An arginine flanked by acidic residues stood out on this face of the target, Endoribonuclease L-PSP, offering both a charged tip for hydrogen bonds and a long stem to pack against.

Target sequence: MTIKRYGVNEAKGSGRQALPFAKATEADGWLYVSGQTPMVEGEVIDGGIVPQAHQAISNMISIVEAAGYSVADIMRVGVWLDDPRDFWSFNKIFAQYFGDHPPARACVQSAMVVDCKVEVDCIAFRKTT

The starting design was a helical minibinder of 84 residues: MTPETKAEFVAAVAAHFRPQLEALPLSDEERARALRRIERRARDDYDDLQENPEEIGLSPEEWLERSREYGERSSESFVERLAR

Predicted structure:
């Protein structure tokens, strides 16, 4: 069994240290995606929960799809929210991506390492043939 | 009261947290920092309410009511985190 790794050693600009983790790892039809914040080109975007949730979820789904999985293959999502007042707004946004195929989910209040309103990760599964 | 402007909305949100800011064992600098972050986030929240009303699903008045309830019940650790 061999673990496939995506996005290893991707620099975020000239002279920046490579991050010590992959964007995703895969074995036997299981895909594990690293936490995604609402970053574009290394910077957290401005705005409240709506633009930030869309961006973080889109970043995560982009990694899932680049690995050859679909949104429907996502079976678990982890959610960190800095402001619990955003919970129901986040749910409305989340449902736009996952309403047809709701994953198992944990959602907790936590500050992130960067100053943003939300971070998400996920596990996807598909049967390999 | 229904806020008529962004400034009124932000002031209302800040007022919900002032008692906790004053009660917590914070330095003057920490208290000022938390207040600035509360106000910045309230400005972003107001813009979301105006620009994305369907995704937020709350009016500014409803948001302020939830903010008031949060400030009264469960916001102490939130306020402390903003001060760091």
């Amino acid at each position: 069994m061999t673990i496939k790794r995506y996005g290893v050693n991707e620099a975020k600009g000239s002279g920046r240290q490579a991050l010590p983790f992959a964007k995703a790892t895969e074995a036997d039809g299981w895909l594990y995606v690293s936490g995604q914040t609402p970053m574009v080109e290394g910077e957290v975007i401005d705005g409240g929960i709506v633009p930030q949730a869309h961006q973080a979820i889109s970043n995560m789904i982009s990694i899932v799809e680049a690995a050859g999985y679909s949104v429907a293959d996502i079976m678990r999502v982890g959610v960190w929210l800095d402001d619990p007042r955003d919970f129901w707004s986040f749910n409305k946004i989340f449902a736009q991506y996952f309403g047809d195929h709701p994953p198992a989910r944990a959602c907790v209040q936590s500050a992130m390492v960067v100053d943003c309103k939300v971070e998400v990760d996920c596990i996807a599964f598909r049967k390999t043939t | 009261m229904t806020p008529e402007t962004k400034a009124e909305f932000v002031a209302a949100v800040a007022a919900h947290f002032r008692p906790q800011l004053e009660a917590l064992p914070l330095s003057d600098e920490e208290r000022a920092r938390a207040l600035r972050r509360i106000e910045r986030r309230a400005r972003d929240d107001y813009d979301d309410l105006q620009e994305n009303p369907e995704e937020i699903g709350l009016s500014p008045e409803e948001w302020l009511e939830r903010s008031r309830e949060y400030g009264e019940r469960s916001s102490e650790s939130f306020v402390e985190r903003l001060a760091r």

That arginine, target Arg85, lay in a helix with Pro84 and Asp86, just after a loop bearing Asp82 and Asp83. The binder's first and third helices met this patch. Its second helix presented charged side chains to target Asp82, Asp115 and Lys117, and the loop that followed lay against target Val50. Every structure and binding effect described here was computed, and none was measured. Each trial made one or more swaps in the best binder so far, called the current lead.

Trial 1 made p.Phe17Tyr in the binder's first helix, which was predicted to leave binding about as it was. Phe17 had rested against target Arg85. Tyrosine kept that contact and added a hydrogen bond to the same residue. A polar group must give up water to form such a bond, which may be why it brought no clear benefit. The starting design remained the current lead.

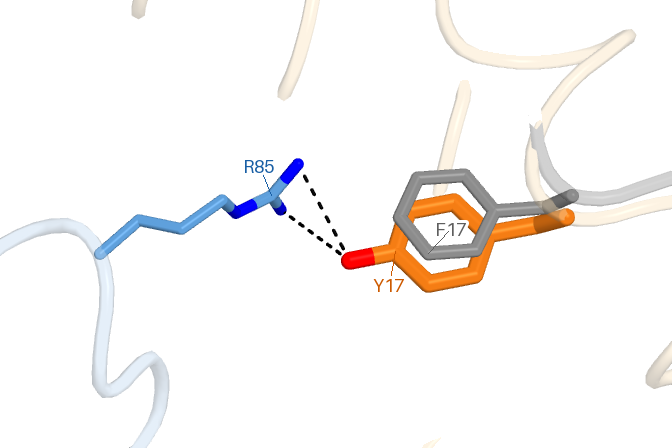
Close-up of p.Phe17Tyr beside target Arg85, with the old side chain in gray, the new one in orange and the target in blue. In every panel, a dashed line is a polar contact in that particular model; a bond that most other predictions lack is treated as absent in the text.

Trial 2 combined p.Ile56Val in the loop with p.Tyr70Phe in the third helix, and what the pair did to predicted binding was strengthen it greatly. Ile56 had packed against target Val50, whereas the shorter valine only grazed Val50, Ser89 and Lys92. Phe70 lay on target Pro84 and Arg85 as tyrosine had, but without a hydroxyl to accommodate. Elsewhere, binder Asp44 took over from Asp45 in the salt bridge to target Lys117, while binder Arg41 lost both its bridge to Asp115 and its closeness to the like-charged Lys117. This trial alone could not divide the credit, and both swaps were carried forward.

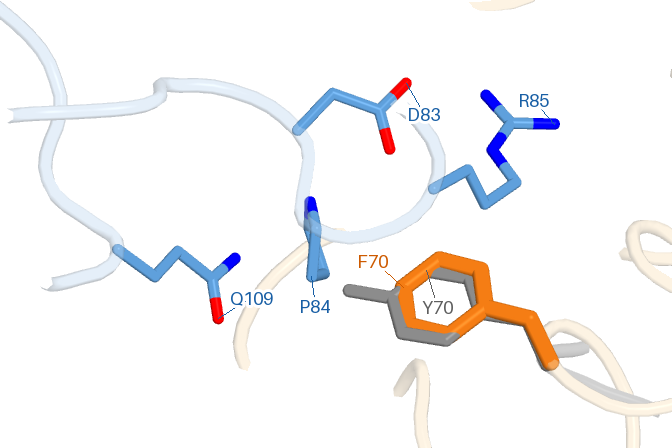
The p.Tyr70Phe swap among target Asp83, Pro84, Arg85 and Gln109.

Trial 3 examined p.Arg81Pro, and the computed result was a large loss of binding relative to the current lead. From the end of the third helix, Arg81 had formed a salt bridge with target Asp82, hydrogen bonded to its backbone and touched Ala111. The variant could not be placed reliably on the target. Proline offers neither charge nor a hydrogen bond donor and tends to disrupt helices, so it probably cost both contacts and local structure. The swap was dropped.

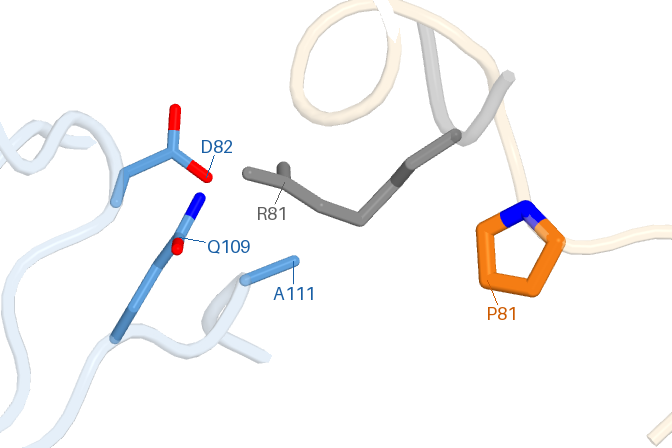
The p.Arg81Pro variant laid onto the earlier design's pose, near target Asp82, Gln109 and Ala111.

In trial 4, p.Asp44Asn in the second helix was likely a setback for predicted binding. Asp44 had lain against target Gly47, Gly48 and Lys117, pairing its charge with the lysine. Asparagine, similar in shape but neutral, kept only the Gly47 contact. Binder Asp45 resumed its bridge to Lys117, and binder Arg41 regained Asp115 while again approaching the lysine's positive charge. That rearrangement apparently did not make up for the missing carboxylate, and Asp44 stayed.

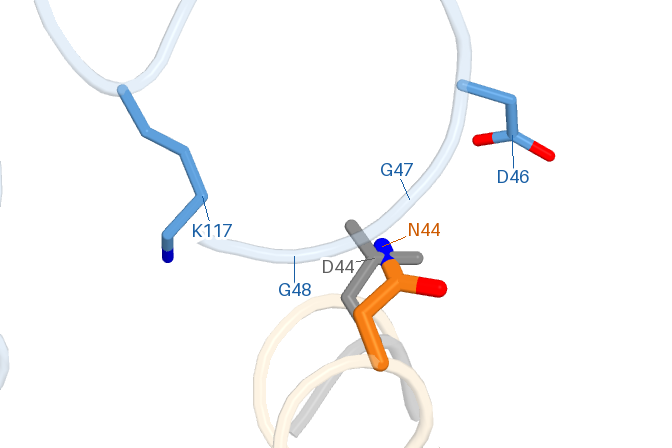
The p.Asp44Asn swap with target Asp46, Gly47, Gly48 and Lys117.

Trial 5 put p.Arg41Met and p.Asp48Thr into the second helix, and the variant's affinity was estimated to be far lower than that of the current lead. Arg41 had formed a salt bridge with target Asp82. Asp48 had nestled against target Gly48 and Val50 and hydrogen bonded to the backbone of Ile49 and Val50, a natural role for aspartate at the start of a helix. No dependable model of the new complex emerged. Either loss could have been responsible, and neither swap was kept.

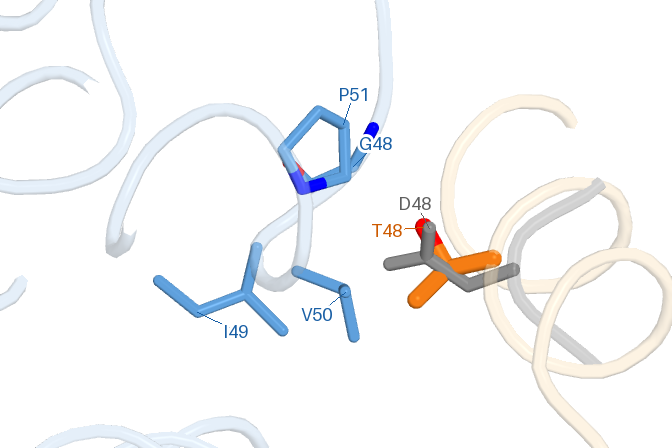
The p.Asp48Thr swap overlaid on the earlier design's pose, beside target Gly48, Ile49, Val50 and Pro51.

Trial 6 introduced p.Asn52Ile in the binder's loop, which was predicted to weaken binding greatly. Asn52 had leaned on target Val50, so a hydrophobic replacement might have seemed a good match, yet the variant's position on the target was uncertain. Isoleucine branches at its beta carbon, right next to the backbone, and may have crowded the site or strained the loop. The current lead stood.

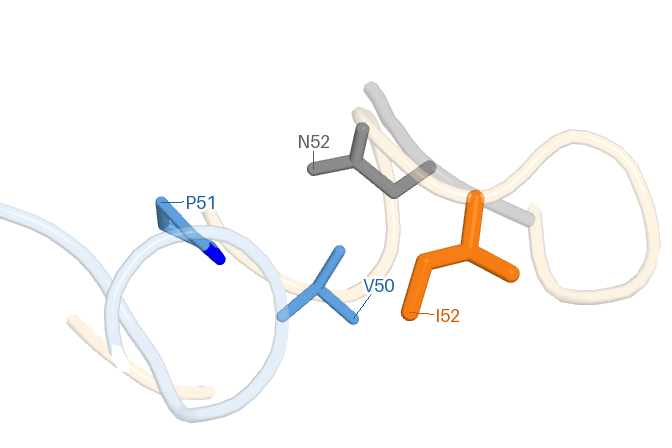
The p.Asn52Ile variant superimposed on the earlier design's pose, with target Val50 and Pro51.

In trial 7, what p.Val56Ser did to modelled binding was weaken it sharply. Val56 had only brushed target Val50, Ser89 and Lys92, but with serine there no convincing bound arrangement was found. Such light contacts did not explain so large an effect; perhaps the nonpolar side chain helped the binder's loop hold its shape. Valine was retained.

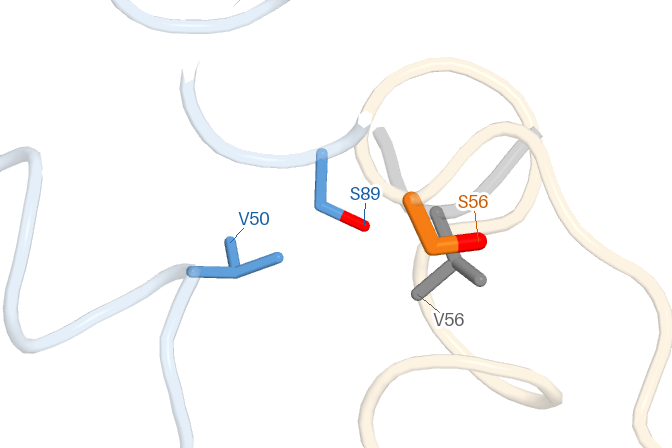
The p.Val56Ser swap near target Val50 and Ser89.

Trial 8 tested p.Phe78Asp in the third helix, and the result was a large predicted loss against the current lead. The Phe78 ring had covered target Asp83 and Pro84, while the variant had no trustworthy placement. Aspartate removed a broad nonpolar surface and would have brought negative charge up to an acidic loop, either of which could have hurt. It was discarded.

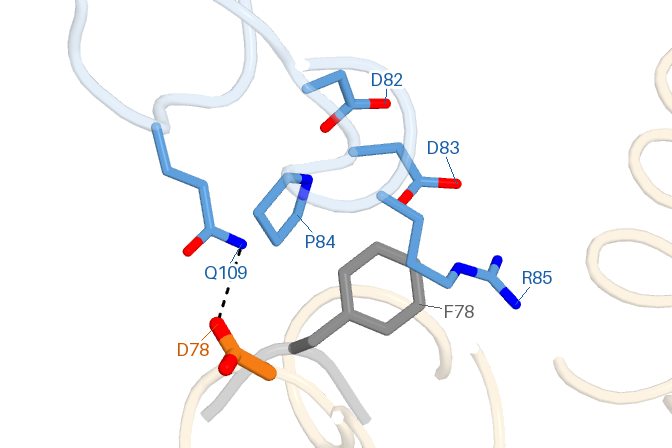
The p.Phe78Asp swap among target Asp82, Asp83, Pro84, Arg85 and Gln109.

In trial 9, p.Asn52Val was likely a major setback, according to the computation. Where asparagine had touched target Val50, valine left the binding geometry unresolved. Valine is smaller than isoleucine but shares its beta branch, which supported the idea that this loop position disliked that shape. The current lead was unchanged.

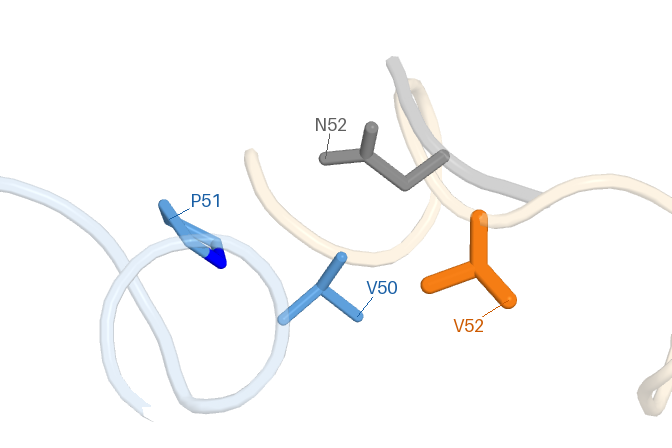
The p.Asn52Val variant laid onto the earlier design's pose, next to target Val50 and Pro51.

Trial 10 made p.Asn52Ala, and the variant's affinity was estimated to be higher than that of the current lead. Alanine scarcely reached target Val50, against which asparagine had packed, but binder Val56 gained a backbone hydrogen bond to target Ser89. A small, unbranched residue may have let the loop settle in a way that isoleucine and valine prevented. The swap joined the current lead.

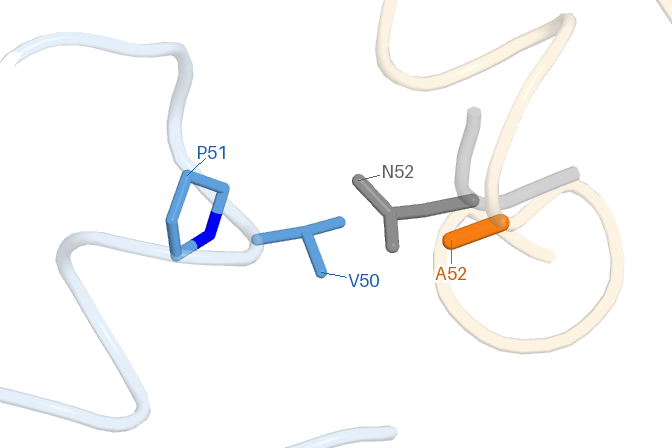
The p.Asn52Ala swap beside target Val50 and Pro51.

Trial 11 paired p.Asp44Glu with p.Phe70Tyr in the binder, and together they were predicted to weaken binding greatly. Glu44 preserved the salt bridge to target Lys117 and the contact with Gly47, but lost Gly48. Tyr70 sat on target Pro84 and Arg85, as phenylalanine had. These modest changes did not reveal whether the longer acid or the restored hydroxyl was at fault. Both were set aside.

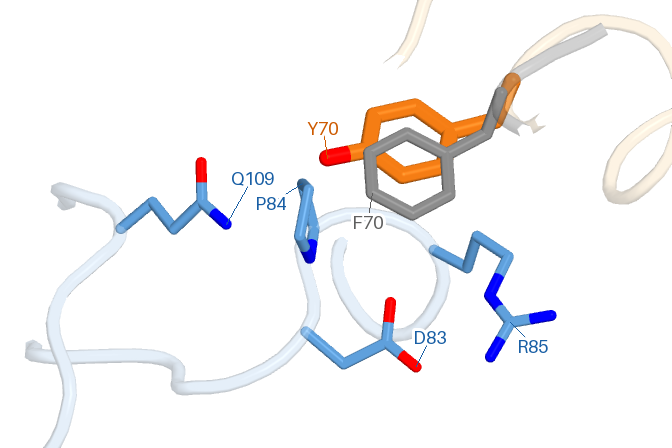
The p.Phe70Tyr swap with target Asp83, Pro84, Arg85 and Gln109.

Trial 12 joined p.Phe17Asp to p.Glu55Tyr, and their computed effect on binding was to weaken it severely. Phe17 had packed against target Arg85, while Glu55 in the loop had touched target Val50 and His54 and hydrogen bonded to His54 and Gln96. The variant could not be positioned with any certainty. Aspartate may have disturbed nonpolar packing around the first helix, or tyrosine may have been too bulky for glutamate's polar niche. Neither went forward.

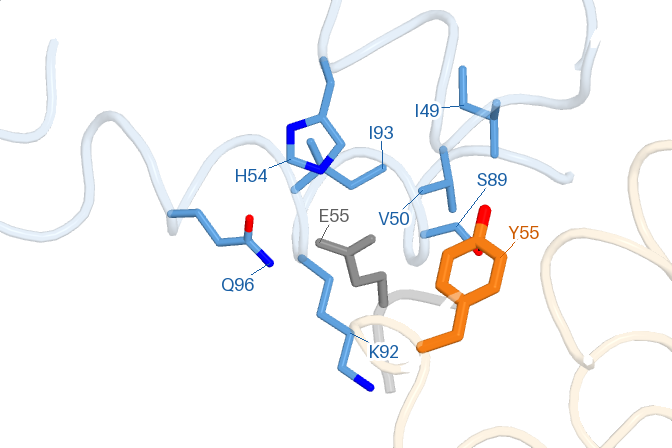
The p.Glu55Tyr swap amid target residues including Val50, His54, Ile93 and Gln96.

Trial 13 examined p.Phe70Tyr by itself, and the result was a large loss of predicted binding relative to the current lead. The ring still met target Pro84 and Arg85, although binder Arg66 lost its contact with target Trp88. The hydroxyl alone was thus enough to do harm, possibly because it was shielded from water without a partner or nudged the third helix. This suggested that position 70 had contributed to both the gain in trial 2 and the loss in trial 11. Phe70 stayed.

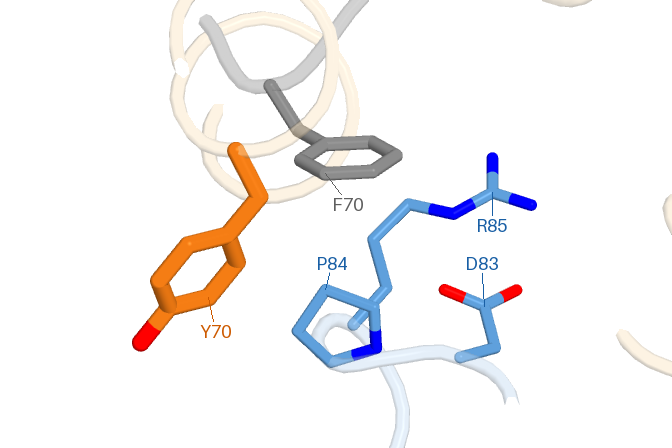
The p.Phe70Tyr swap next to target Asp83, Pro84 and Arg85.

In trial 14, p.Arg41Lys was likely an improvement in modelled binding. Arginine had paired with target Asp82. Lysine instead formed salt bridges with target Asp83 and Asp86 and packed against Asp83 and Lys117. Its compact charged tip seemed to suit the space between those acids well enough to outweigh the nearby positive charge of target Arg85. Lys41 became part of the current lead.

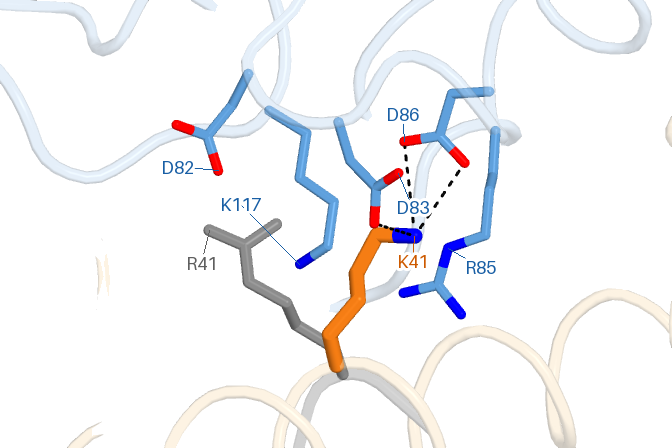
The p.Arg41Lys swap among target Asp82, Asp83, Arg85, Asp86 and Lys117.

Trial 15 placed p.Ser67Glu and p.Arg81Lys in the third helix, and affinity was estimated to be far below that of the current lead. Glu67 replaced serine's hydrogen bond to target Arg85 with packing and a salt bridge. Lys81 gave up arginine's hold on target Asp82 and Ala111 and merely skimmed Gln109. Binder Lys41 and Arg66 gained contacts with Arg85, but binder Phe17 lost its own, and Lys41 no longer bridged to Asp83 or touched Lys117. The new salt bridge apparently could not offset these disruptions, though neither swap could be blamed alone. Both were dropped.

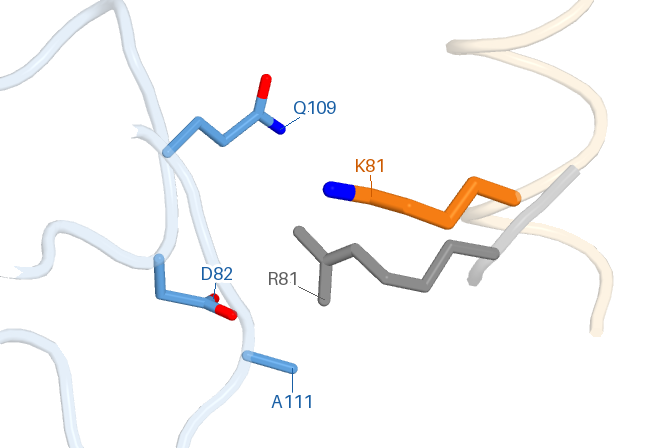
The p.Arg81Lys swap near target Asp82, Gln109 and Ala111.

Trial 16 made p.Phe70Gln in the binder, which greatly weakened predicted binding. Phenylalanine had spanned target Pro84 and Arg85, whereas glutamine reached only the arginine. Proline rings pack well against aromatic faces, and a flexible polar side chain was probably a poor substitute. The current lead held.

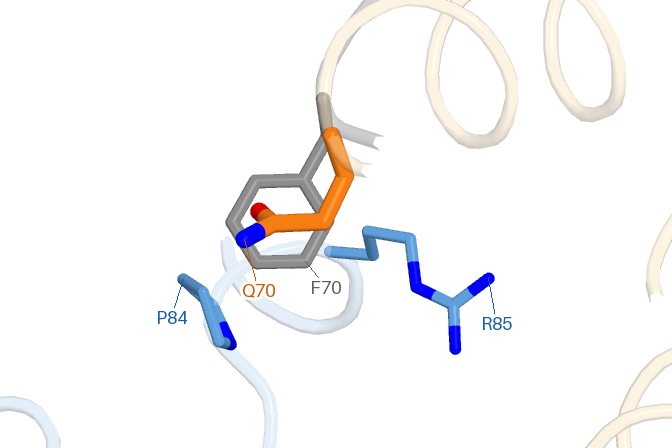
The p.Phe70Gln swap beside target Pro84 and Arg85.

In trial 17, what p.Lys41Ile did to computed binding was weaken it. Lysine's salt bridges to target Asp83 and Asp86 disappeared, leaving isoleucine in faint contact with Asp83, Arg85 and Lys117. Binder Asp44 also let go of target Lys117, while binder Glu55 gained a contact with target Ile93. A nonpolar residue seemed unable to sustain this network of charges, and Lys41 was kept.

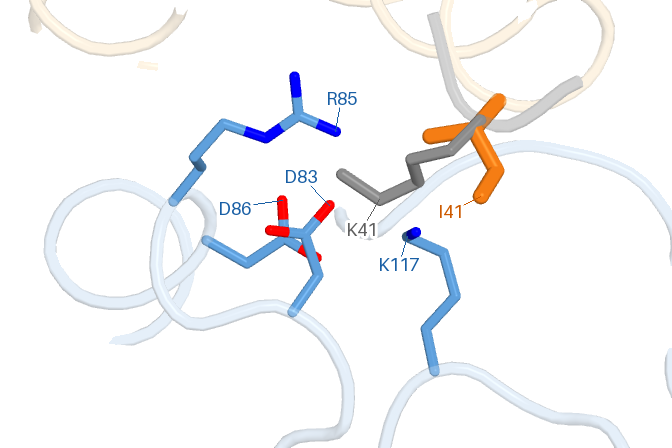
The p.Lys41Ile swap with target Asp83, Arg85, Asp86 and Lys117.

Trial 18 assessed p.Phe70Thr, and the prediction was a large loss of binding compared with the current lead. Like glutamine, threonine kept the contact with target Arg85 and lost the one with Pro84. It was probably too short to cover both, and its branched shape is also less suited to a helix. The swap was not adopted.

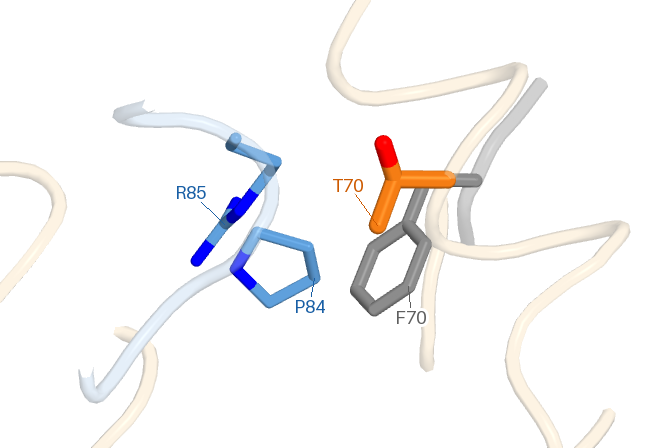
The p.Phe70Thr swap next to target Pro84 and Arg85.

In trial 19, p.Phe70Met was likely a severe setback for predicted binding. Methionine touched target Pro84 and Arg85 just as phenylalanine had, so the contacts did not account for the result. Taken with the other swaps here, it suggested a need for a flat, rigid ring without a polar tip, beyond simple hydrophobicity. Phe70 remained.

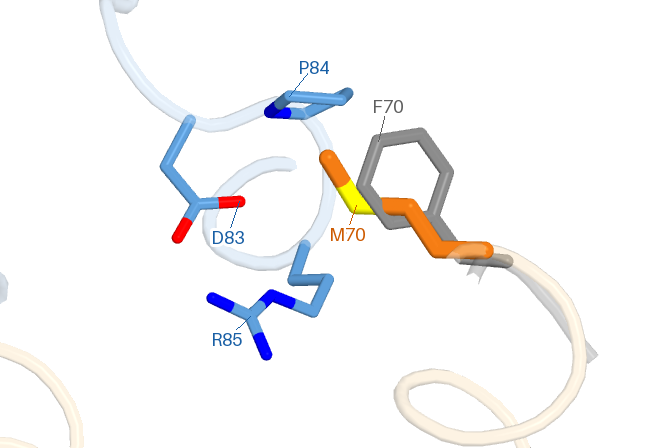
The p.Phe70Met swap among target Asp83, Pro84 and Arg85.

The best design overall came from trial 14 and carried p.Arg41Lys, p.Asn52Ala, p.Ile56Val and p.Tyr70Phe. It was predicted to bind far better than the starting design, and its interface was modelled with confidence.

Final sequence: MTPETKAEFVAAVAAHFRPQLEALPLSDEERARALRRIERKARDDYDDLQEAPEEVGLSPEEWLERSREFGERSSESFVERLAR

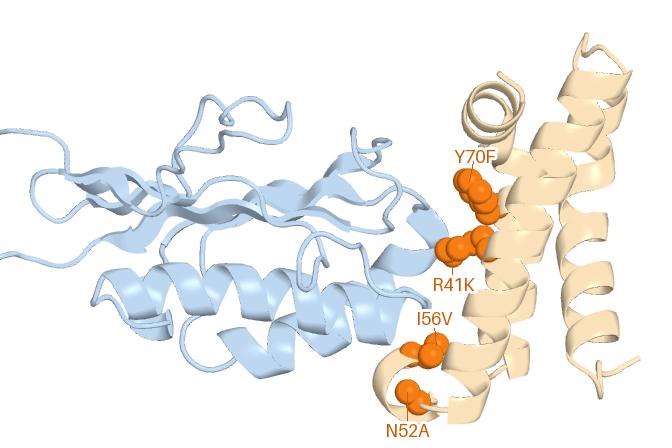
The whole final complex, with the target in pale blue, the binder in pale orange and the side chains that differ from the start as orange spheres.

Taken together, the predictions favored a binder that covered target Pro84 and Arg85 with aromatic rings: phenylalanine at position 70 most clearly, supported by Phe78 and either phenylalanine or tyrosine at 17. Around that patch they favored well-placed charges, with binder Lys41 between target Asp83 and Asp86, binder Asp44 against target Lys117, and binder Arg81 on target Asp82. Binder Asp48, Glu55 and Ser67 supplied hydrogen bonds that seemed worth preserving, although each was changed only alongside another swap. In the binder's loop, the preferred residues were a small alanine at 52 and a nonpolar valine at 56. The predictions argued against tyrosine or nonaromatic residues at 70, an acid at 78, proline at 81, neutral side chains at 41 or 44, beta branching at 52 and serine at 56.